Interviewer: How does a protein grip a surface where acidic side chains lie beside a small patch of hydrophobic and amide groups? That is the problem facing a 94-residue minibinder against a bacterial (S)-ureidoglycine aminohydrolase cupin domain-containing protein.

The target is: MPVPPVVSFQDPLPDAESYRPDAAKVLAGDPVQQVANVFSSADGRFNCGVWSGEPGKWRVSFSENEFCRLLEGVLIVTADDGPARTFRAGDAFVMPAGFEGTWEVVERATKLYAVYE

The starting binder is: DEEEREYRRRVREALRRMEEALDRRLEKLRRRGIEYEVEAEVEILSEHRVRLVATVRAEEEDPDGYYILTIRFYYNLDQQRLFVQIQRERYRYD

Here is the predicted structure of the unmutated complex.
């Protein structure tokens, strides 16, 4: 089997997929999101790429662990019954599997992500 | 029961969103007048993840040949997130 090539995020990004959270989960704004997925493992368990989101707030439920590096914007992540955490450009954080709560995009945000199931 | 109905609802939504994303890409081919055939296969990968794989054979005229697009859609049922990966391989007649 030949050695697979390195995949660079500096190469042209693929076309993004645009979506919104279910209307029942939206708490504020119109949080339109775009995902440009750069790489998926052959079994689909590892996915990484670039995400961007418009201002808004919605309920989230994570079943996978997700590494995030915020490049632009401001996010507030609040766990059910927990305190709010604010993240800004340059911050890195992990959304652990099992998280239940809300995400709020305060300023249009762009982040790198890596998701593993 | 209620949990089973909700799970089935989420799977149906996943299929709808993946099929819509596929159709948007196929529409680009149709708009360019490209003749193609498509086959798609759906697989439940886990209680949290569904995959749709579309294999598109598209005809080319210059040079005379075809290419195969393999489009893999991965959807997380809980997060309602879609990941798309595309691979293209070209073949010549002769």
């Amino acid at each position: 089997m030949p050695v697979p090539p390195v995949v660079s995020f500096q190469d042209p990004l693929p076309d993004a997929e645009s979506y919104r959270p279910d209307a029942a989960k939206v708490l504020a704004g119109d949080p339109v999101q775009q995902v440009a997925n750069v790489f998926s493992s052959a079994d689909g368990r590892f996915n990484c790429g670039v995400w961007s989101g418009e201002p808004g707030k919605w309920r989230v439920s994570f079943s996978e662990n997700e590494f995030c590096r915020l490049l632009e914007g401001v996010l507030i992540v609040t766990a059910d019954d927990g305190p709010a955490r604010t993240f800004r450009a340059g911050d890195a954080f992990v959304m652990p599997a099992g998280f239940e709560g809300t995400w709020e995009v305060v300023e249009r945000a762009t982040k790198l992500y890596a998701v593993y199931e | 029961d209620e949990e089973e109905r909700e799970y089935r609802r989420r799977v149906r939504e996943a299929l709808r969103r993946m099929e819509e994303a596929l159709d948007r890409r196929l529409e680009k081919l149709r708009r360019r007048g490209i003749e193609y055939e498509v086959e798609a296969e759906v697989e439940i990968l886990s209680e949290h993840r569904v995959r749709l794989v579309a294999t598109v054979r598209a005809e080319e005229e210059d040079p005379d040949g075809y290419y195969i697009l393999t489009i893999r859609f991965y959807y997380n049922l809980d997060q309602q997130r879609l990941f798309v990966q595309i691979q293209r391989e070209r073949y010549r007649y002769d």

Designer: Every structure and effect on binding here is computed, not measured. Each variant mutates the template, meaning the best binder so far, and is judged against it.

Interviewer: Leu45 grazes target Asp43, and Arg49 forms salt bridges with target Glu64 and Glu117. Does binding get worse or better with Leu45Phe and Arg49Gln?

Designer: Far worse, the prediction says, and no reliable bound structure emerges. Losing a positive charge beside those glutamates is a plausible cause, though the bulkier phenylalanine may contribute.

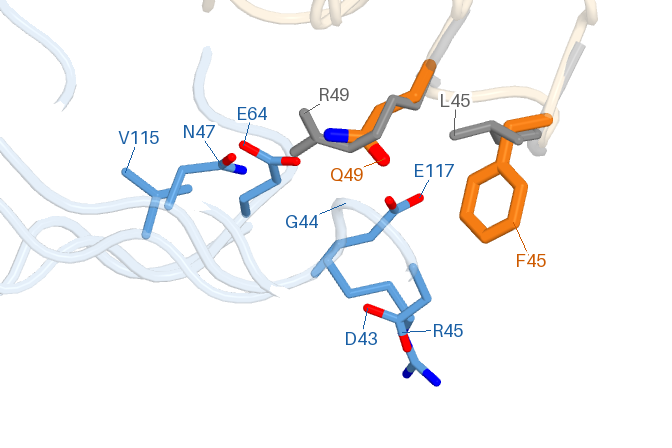
Arg49Gln and Leu45Phe on the template's pose near target Asp43, Glu64 and Glu117, with old side chains gray, new ones orange and target residues blue. These views use one predicted model apiece and draw its polar contacts as dashes; the text counts only contacts that most of the models share.

Interviewer: Leu82 brushes target Val35, and Val84 rests against target Glu17. Is Leu82Arg with Val84Ala worth synthesizing for tighter binding?

Designer: No, it is predicted to bind worse, and its placement is uncertain. Alanine offers less packing surface, and arginine may be awkward beside a valine.

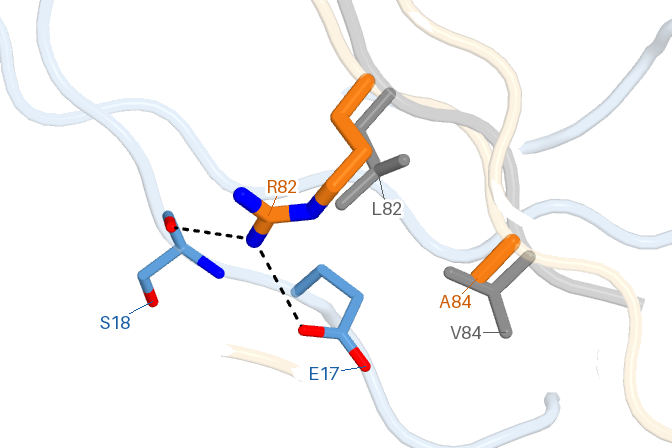
Leu82Arg and Val84Ala beside target Glu17 and Ser18.

Interviewer: Arg51 just reaches target Ala42, while Asn76 hydrogen-bonds to target Ser63 and Glu64. Up, down or flat: how do Arg51Lys and Asn76Asp affect binding?

Designer: Sharply down in the model, with no dependable pose. Lysine preserves its position's charge, so I suspect the aspartate, which replaces a hydrogen-bond donor with a negative charge beside a glutamate.

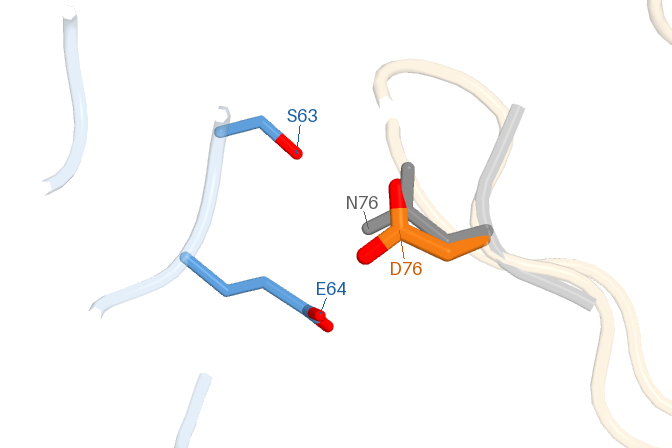
Asn76Asp on the template's pose, with target Ser63 and Glu64.

Interviewer: Ser46 hydrogen-bonds to target Glu117. Does binding survive Ser46Asp intact when Asn76Ser also alters that link to target Ser63 and Glu64?

Designer: No, predicted binding weakens greatly, and the complex is unresolved. Aspartate could repel target Glu117, while serine may be too short to reach the asparagine's partners.

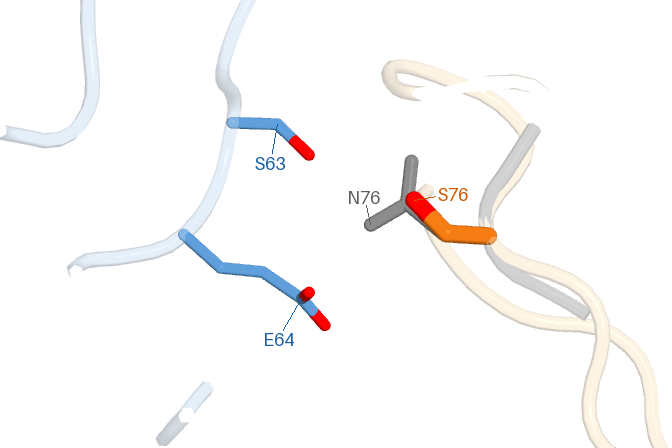
Asn76Ser on the template's pose, near target Ser63 and Glu64.

Interviewer: Gln85 lies against target Ser40 and hydrogen-bonds to its backbone. Is binding better or worse with Gln85Ile plus Arg49Tyr, at the position pairing with target Glu64 and Glu117?

Designer: Much worse is the expectation, with no trustworthy contacts to inspect. Tyrosine cannot replace the salt bridges, and isoleucine's side chain cannot hydrogen-bond, so either loss could matter.

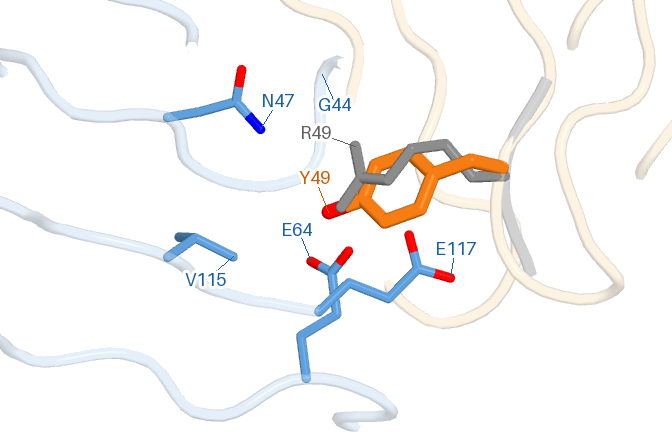
Arg49Tyr on the template's pose, near target Glu64 and Glu117.

Interviewer: Arg49 and Asn76 both contact target Glu64. Is a variant combining Arg49Gln and Asn76Asp worth making?

Designer: No, computed binding is far worse, without a convincing docked arrangement. Both mutations make the binder more negative, which probably suits this acidic patch poorly. The starting design remains the template.

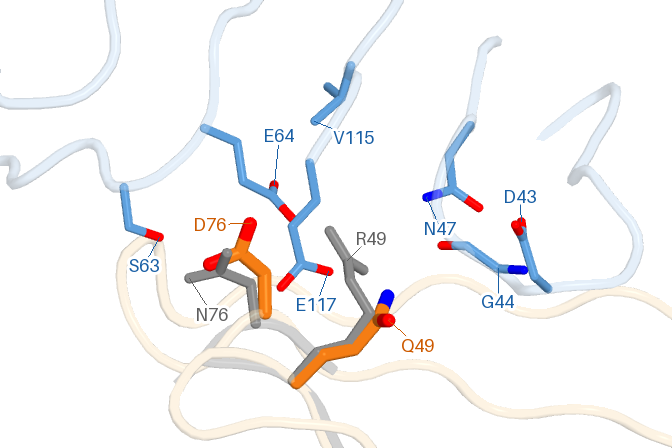
Arg49Gln and Asn76Asp on the template's pose, with target Ser63, Glu64 and Glu117.

Interviewer: Glu13, on the binder's first helix, sits near target Asp22. Phe83, on its fourth strand, covers target Val35, Asn37, Asn47 and Tyr113. Up, down or flat for Glu13Arg with Phe83Leu?

Designer: Up, by a large predicted margin, and this becomes the template. Arg13 forms a salt bridge with target Asp22, while Leu83 keeps the phenylalanine's partners except Tyr113. Nearby hydrogen bonds rearrange: binder Asp78 gains a backbone bond to target Lys25, while binder Asn76 and Gln79 lose their bonds to target Ser63. Turning repulsion into attraction is an appealing explanation, but leucine may also fit better, and neither mutation is tested alone.

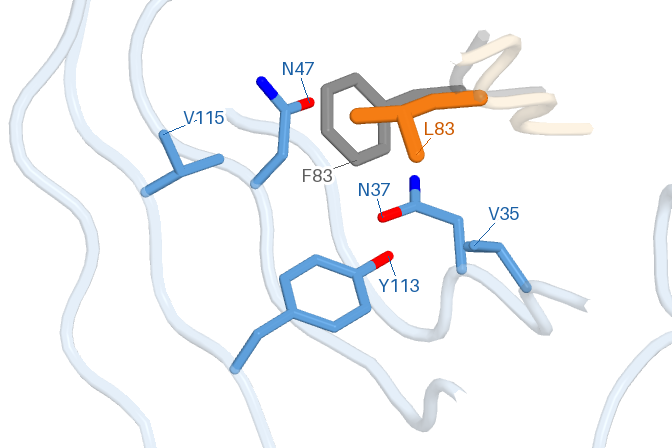
Phe83Leu among target Val35, Asn37, Asn47 and Tyr113.

Interviewer: Tyr36 has no lasting target contact, and Asn76 still hydrogen-bonds to target Glu64. Does binding survive Tyr36Phe and Asn76Ile intact?

Designer: No, it weakens markedly in the model. Phe36 stays out of contact, Ile76 meets target Val115, and binder Arg81 loses its salt bridge to target Glu64. Hydrophobic contact may be poor compensation for taking polar partners from that glutamate.

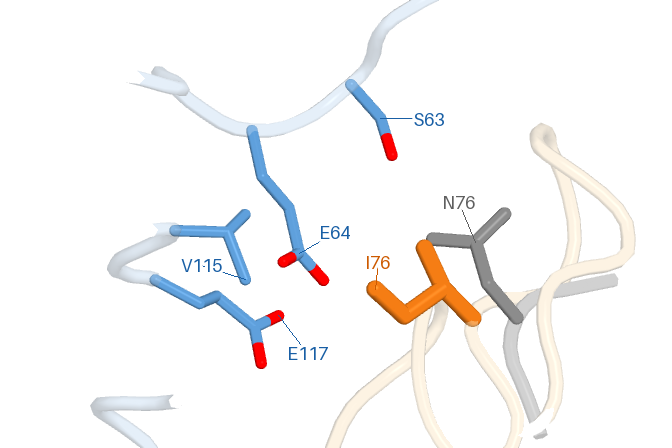
Asn76Ile near target Ser63, Glu64 and Val115.

Interviewer: In this template, Leu82 leans on target Glu17. Gln85 touches target Phe39 and Ser40, hydrogen-bonding to target Asn37 and the Ser40 backbone. Worse or better with Leu82Asn and Gln85Asn?

Designer: Better, according to the prediction, so both join the template. Asn82 only skims target Glu17 and Val35, and Asn85 rests on target Ser40 without those hydrogen bonds. The contacts don't explain the gain.

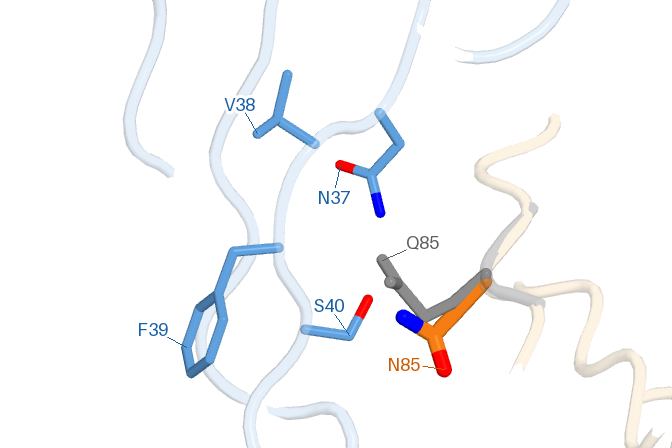
Gln85Asn beside target Asn37, Phe39 and Ser40.

Interviewer: Arg49 now pairs with target Glu117 and bonds to the backbone of target Gly44. Gln80 lies against target Pro21 and Asp22, bonding to the latter's backbone. Is Arg49Asn with Gln80Ile worth synthesizing?

Designer: No, it is expected to bind far worse, and it cannot be placed reliably. Asparagine lacks arginine's reach and charge, and isoleucine lacks glutamine's amide, so both sites may lose their hold.

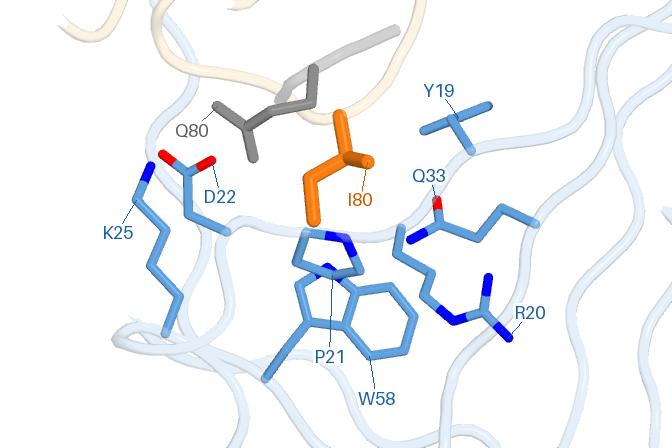
Gln80Ile on the template's pose, near target Pro21, Asp22 and Lys25.

Interviewer: Arg24 pairs with target Glu17. Arg81 lies against target Tyr19 and bridges target Glu64 and Glu66. Up, down or flat for Arg24Lys with Arg81Lys?

Designer: Steeply down, as computed, leaving the pose in doubt. Charge is unchanged, which suggests that at least one position depends on arginine's longer reach or its flat guanidinium group, able to donate several hydrogen bonds.

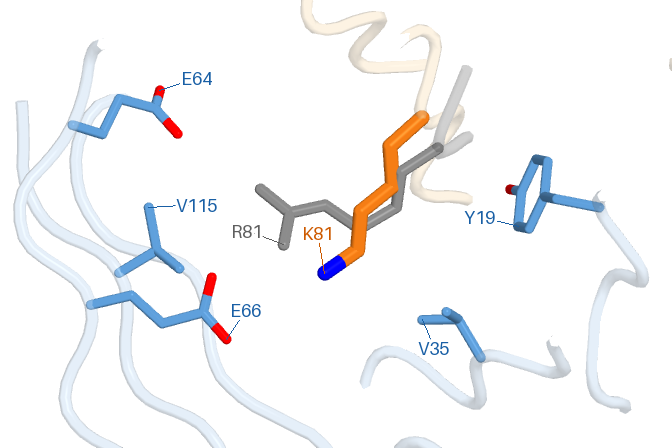
Arg81Lys with target Tyr19, Glu64 and Glu66.

Interviewer: Arg13 pairs with target Asp22, and Leu83 nestles against target Val35, Asn37 and Asn47. Does binding withstand Arg13Glu and Leu83Lys?

Designer: No, the model has it weakening severely, with no clear binding mode. The variant probably restores repulsion at the helix while pushing a charge into a packed site, where shedding water is costly.

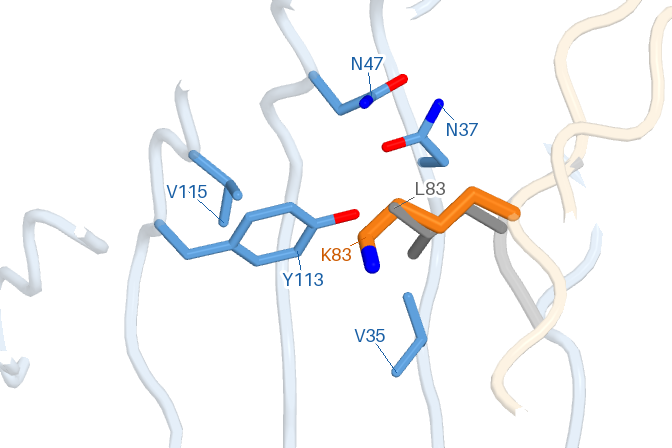
Leu83Lys among target Val35, Asn37 and Asn47.

Interviewer: Tyr74 sits against target Gly44, and Val84 against target Glu17. Do Tyr74Ile and Val84Ala make binding worse or better?

Designer: Worse, by prediction. Both smaller residues keep their partners, but binder Asn85 loses contact with target Ser40, even as salt bridges appear elsewhere. Thinner packing may be responsible, which would also fit the earlier variant containing Val84Ala.

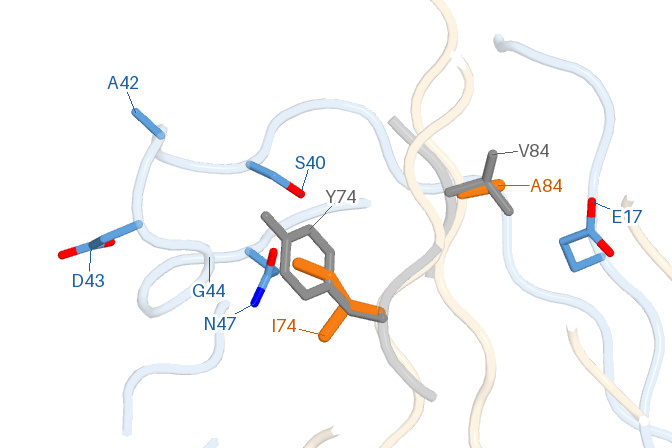
Tyr74Ile and Val84Ala with target Glu17, Ser40 and Gly44.

Interviewer: Arg10 is near another positive charge, target Lys25. Is Arg10Pro worth making together with Leu83Gly, over target Val35, Asn37 and Asn47?

Designer: No, expected binding is much poorer, and no credible complex forms. Any relief from repulsion is probably outweighed, since proline disrupts helices, and glycine removes the packing side chain and can loosen a strand.

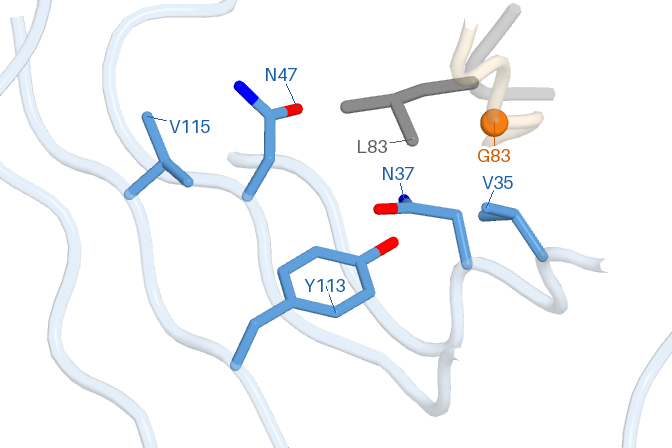
Leu83Gly near target Val35, Asn37 and Asn47.

Interviewer: In the binder's loops, His48 touches target Ser63 and Gln79 touches target Phe62. Up, down or flat with His48Glu and Gln79Val?

Designer: Far down in the prediction, with the geometry unsettled. Glutamate adds negative charge near target Glu64, and short, branched valine may suit the loop poorly.

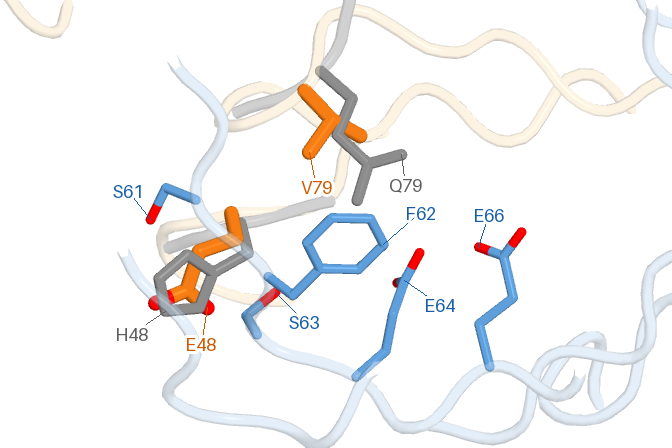
Gln79Val and His48Glu on the template's pose, near target Phe62, Ser63 and Glu64.

Interviewer: Lys28 forms a salt bridge with target Asp15, and Leu83 still covers target Val35, Asn37 and Asn47. Does binding survive Lys28Glu and Leu83Phe intact?

Designer: No, modelled binding falls a long way. Glu28 has no stable partner, while Phe83 keeps leucine's contacts and regains target Tyr113. The charge reversal is a likely cause, so this doesn't establish that leucine beats phenylalanine.

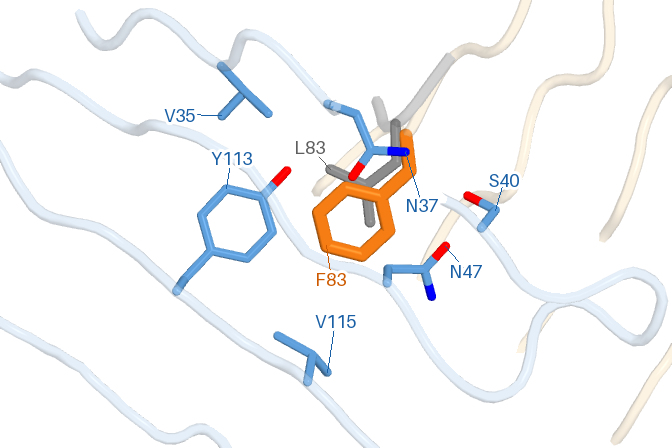
Leu83Phe among target Val35, Asn37, Asn47 and Tyr113.

Interviewer: Asp78 makes a backbone hydrogen bond to target Lys25, and Asn82 lightly contacts target Glu17 and Val35. Is Asp78Glu with Asn82Met worth synthesizing?

Designer: No, it is predicted to bind far worse. Glu78 keeps the bond and reaches target Ser61, while Met82 settles against target Glu17. These added contacts leave the decline unexplained.

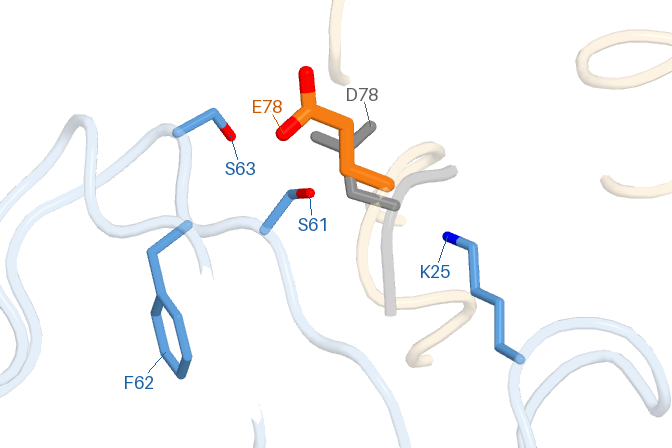
Asp78Glu near target Lys25, Ser61 and Ser63.

Interviewer: Which design comes out best overall?

Designer: The template carrying Glu13Arg, Leu82Asn, Phe83Leu and Gln85Asn. It is predicted to bind far better than the start, with a confidently modelled interface.

Its sequence is: DEEEREYRRRVRRALRRMEEALDRRLEKLRRRGIEYEVEAEVEILSEHRVRLVATVRAEEEDPDGYYILTIRFYYNLDQQRNLVNIQRERYRYD

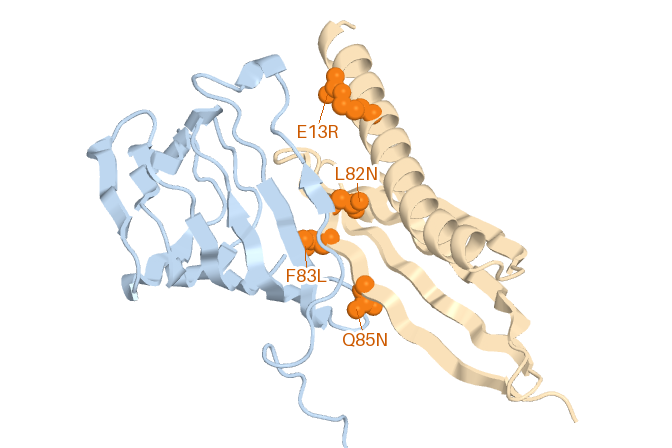
The final complex, with the target pale blue, the binder pale orange and side chains that differ from the start as orange spheres.

Interviewer: So what does this target want from a binder?

Designer: The predictions favor positive side chains facing its acids. On the binder's helix, Arg13 meets target Asp22, Arg24 and Arg25 meet target Glu17, and Lys28 meets target Asp15. On its strands, Arg49 meets target Glu117, and Arg81 meets target Glu64 and Glu66.

They also favor hydrophobic Leu83 over target Val35, Asn37 and Asn47, supported by packing from binder Tyr74 and Val84. Around these, the best binder has neutral amides: asparagine at 76, 82 and 85, and glutamine at 79 and 80.

Because the mutations come in pairs, each single-position preference is an inference. Still, the predictions argue against adding acids near the target's acids, putting a charge or glycine at binder position 83, replacing the interface amides with hydrophobic groups, or assuming that lysine can stand in for arginine.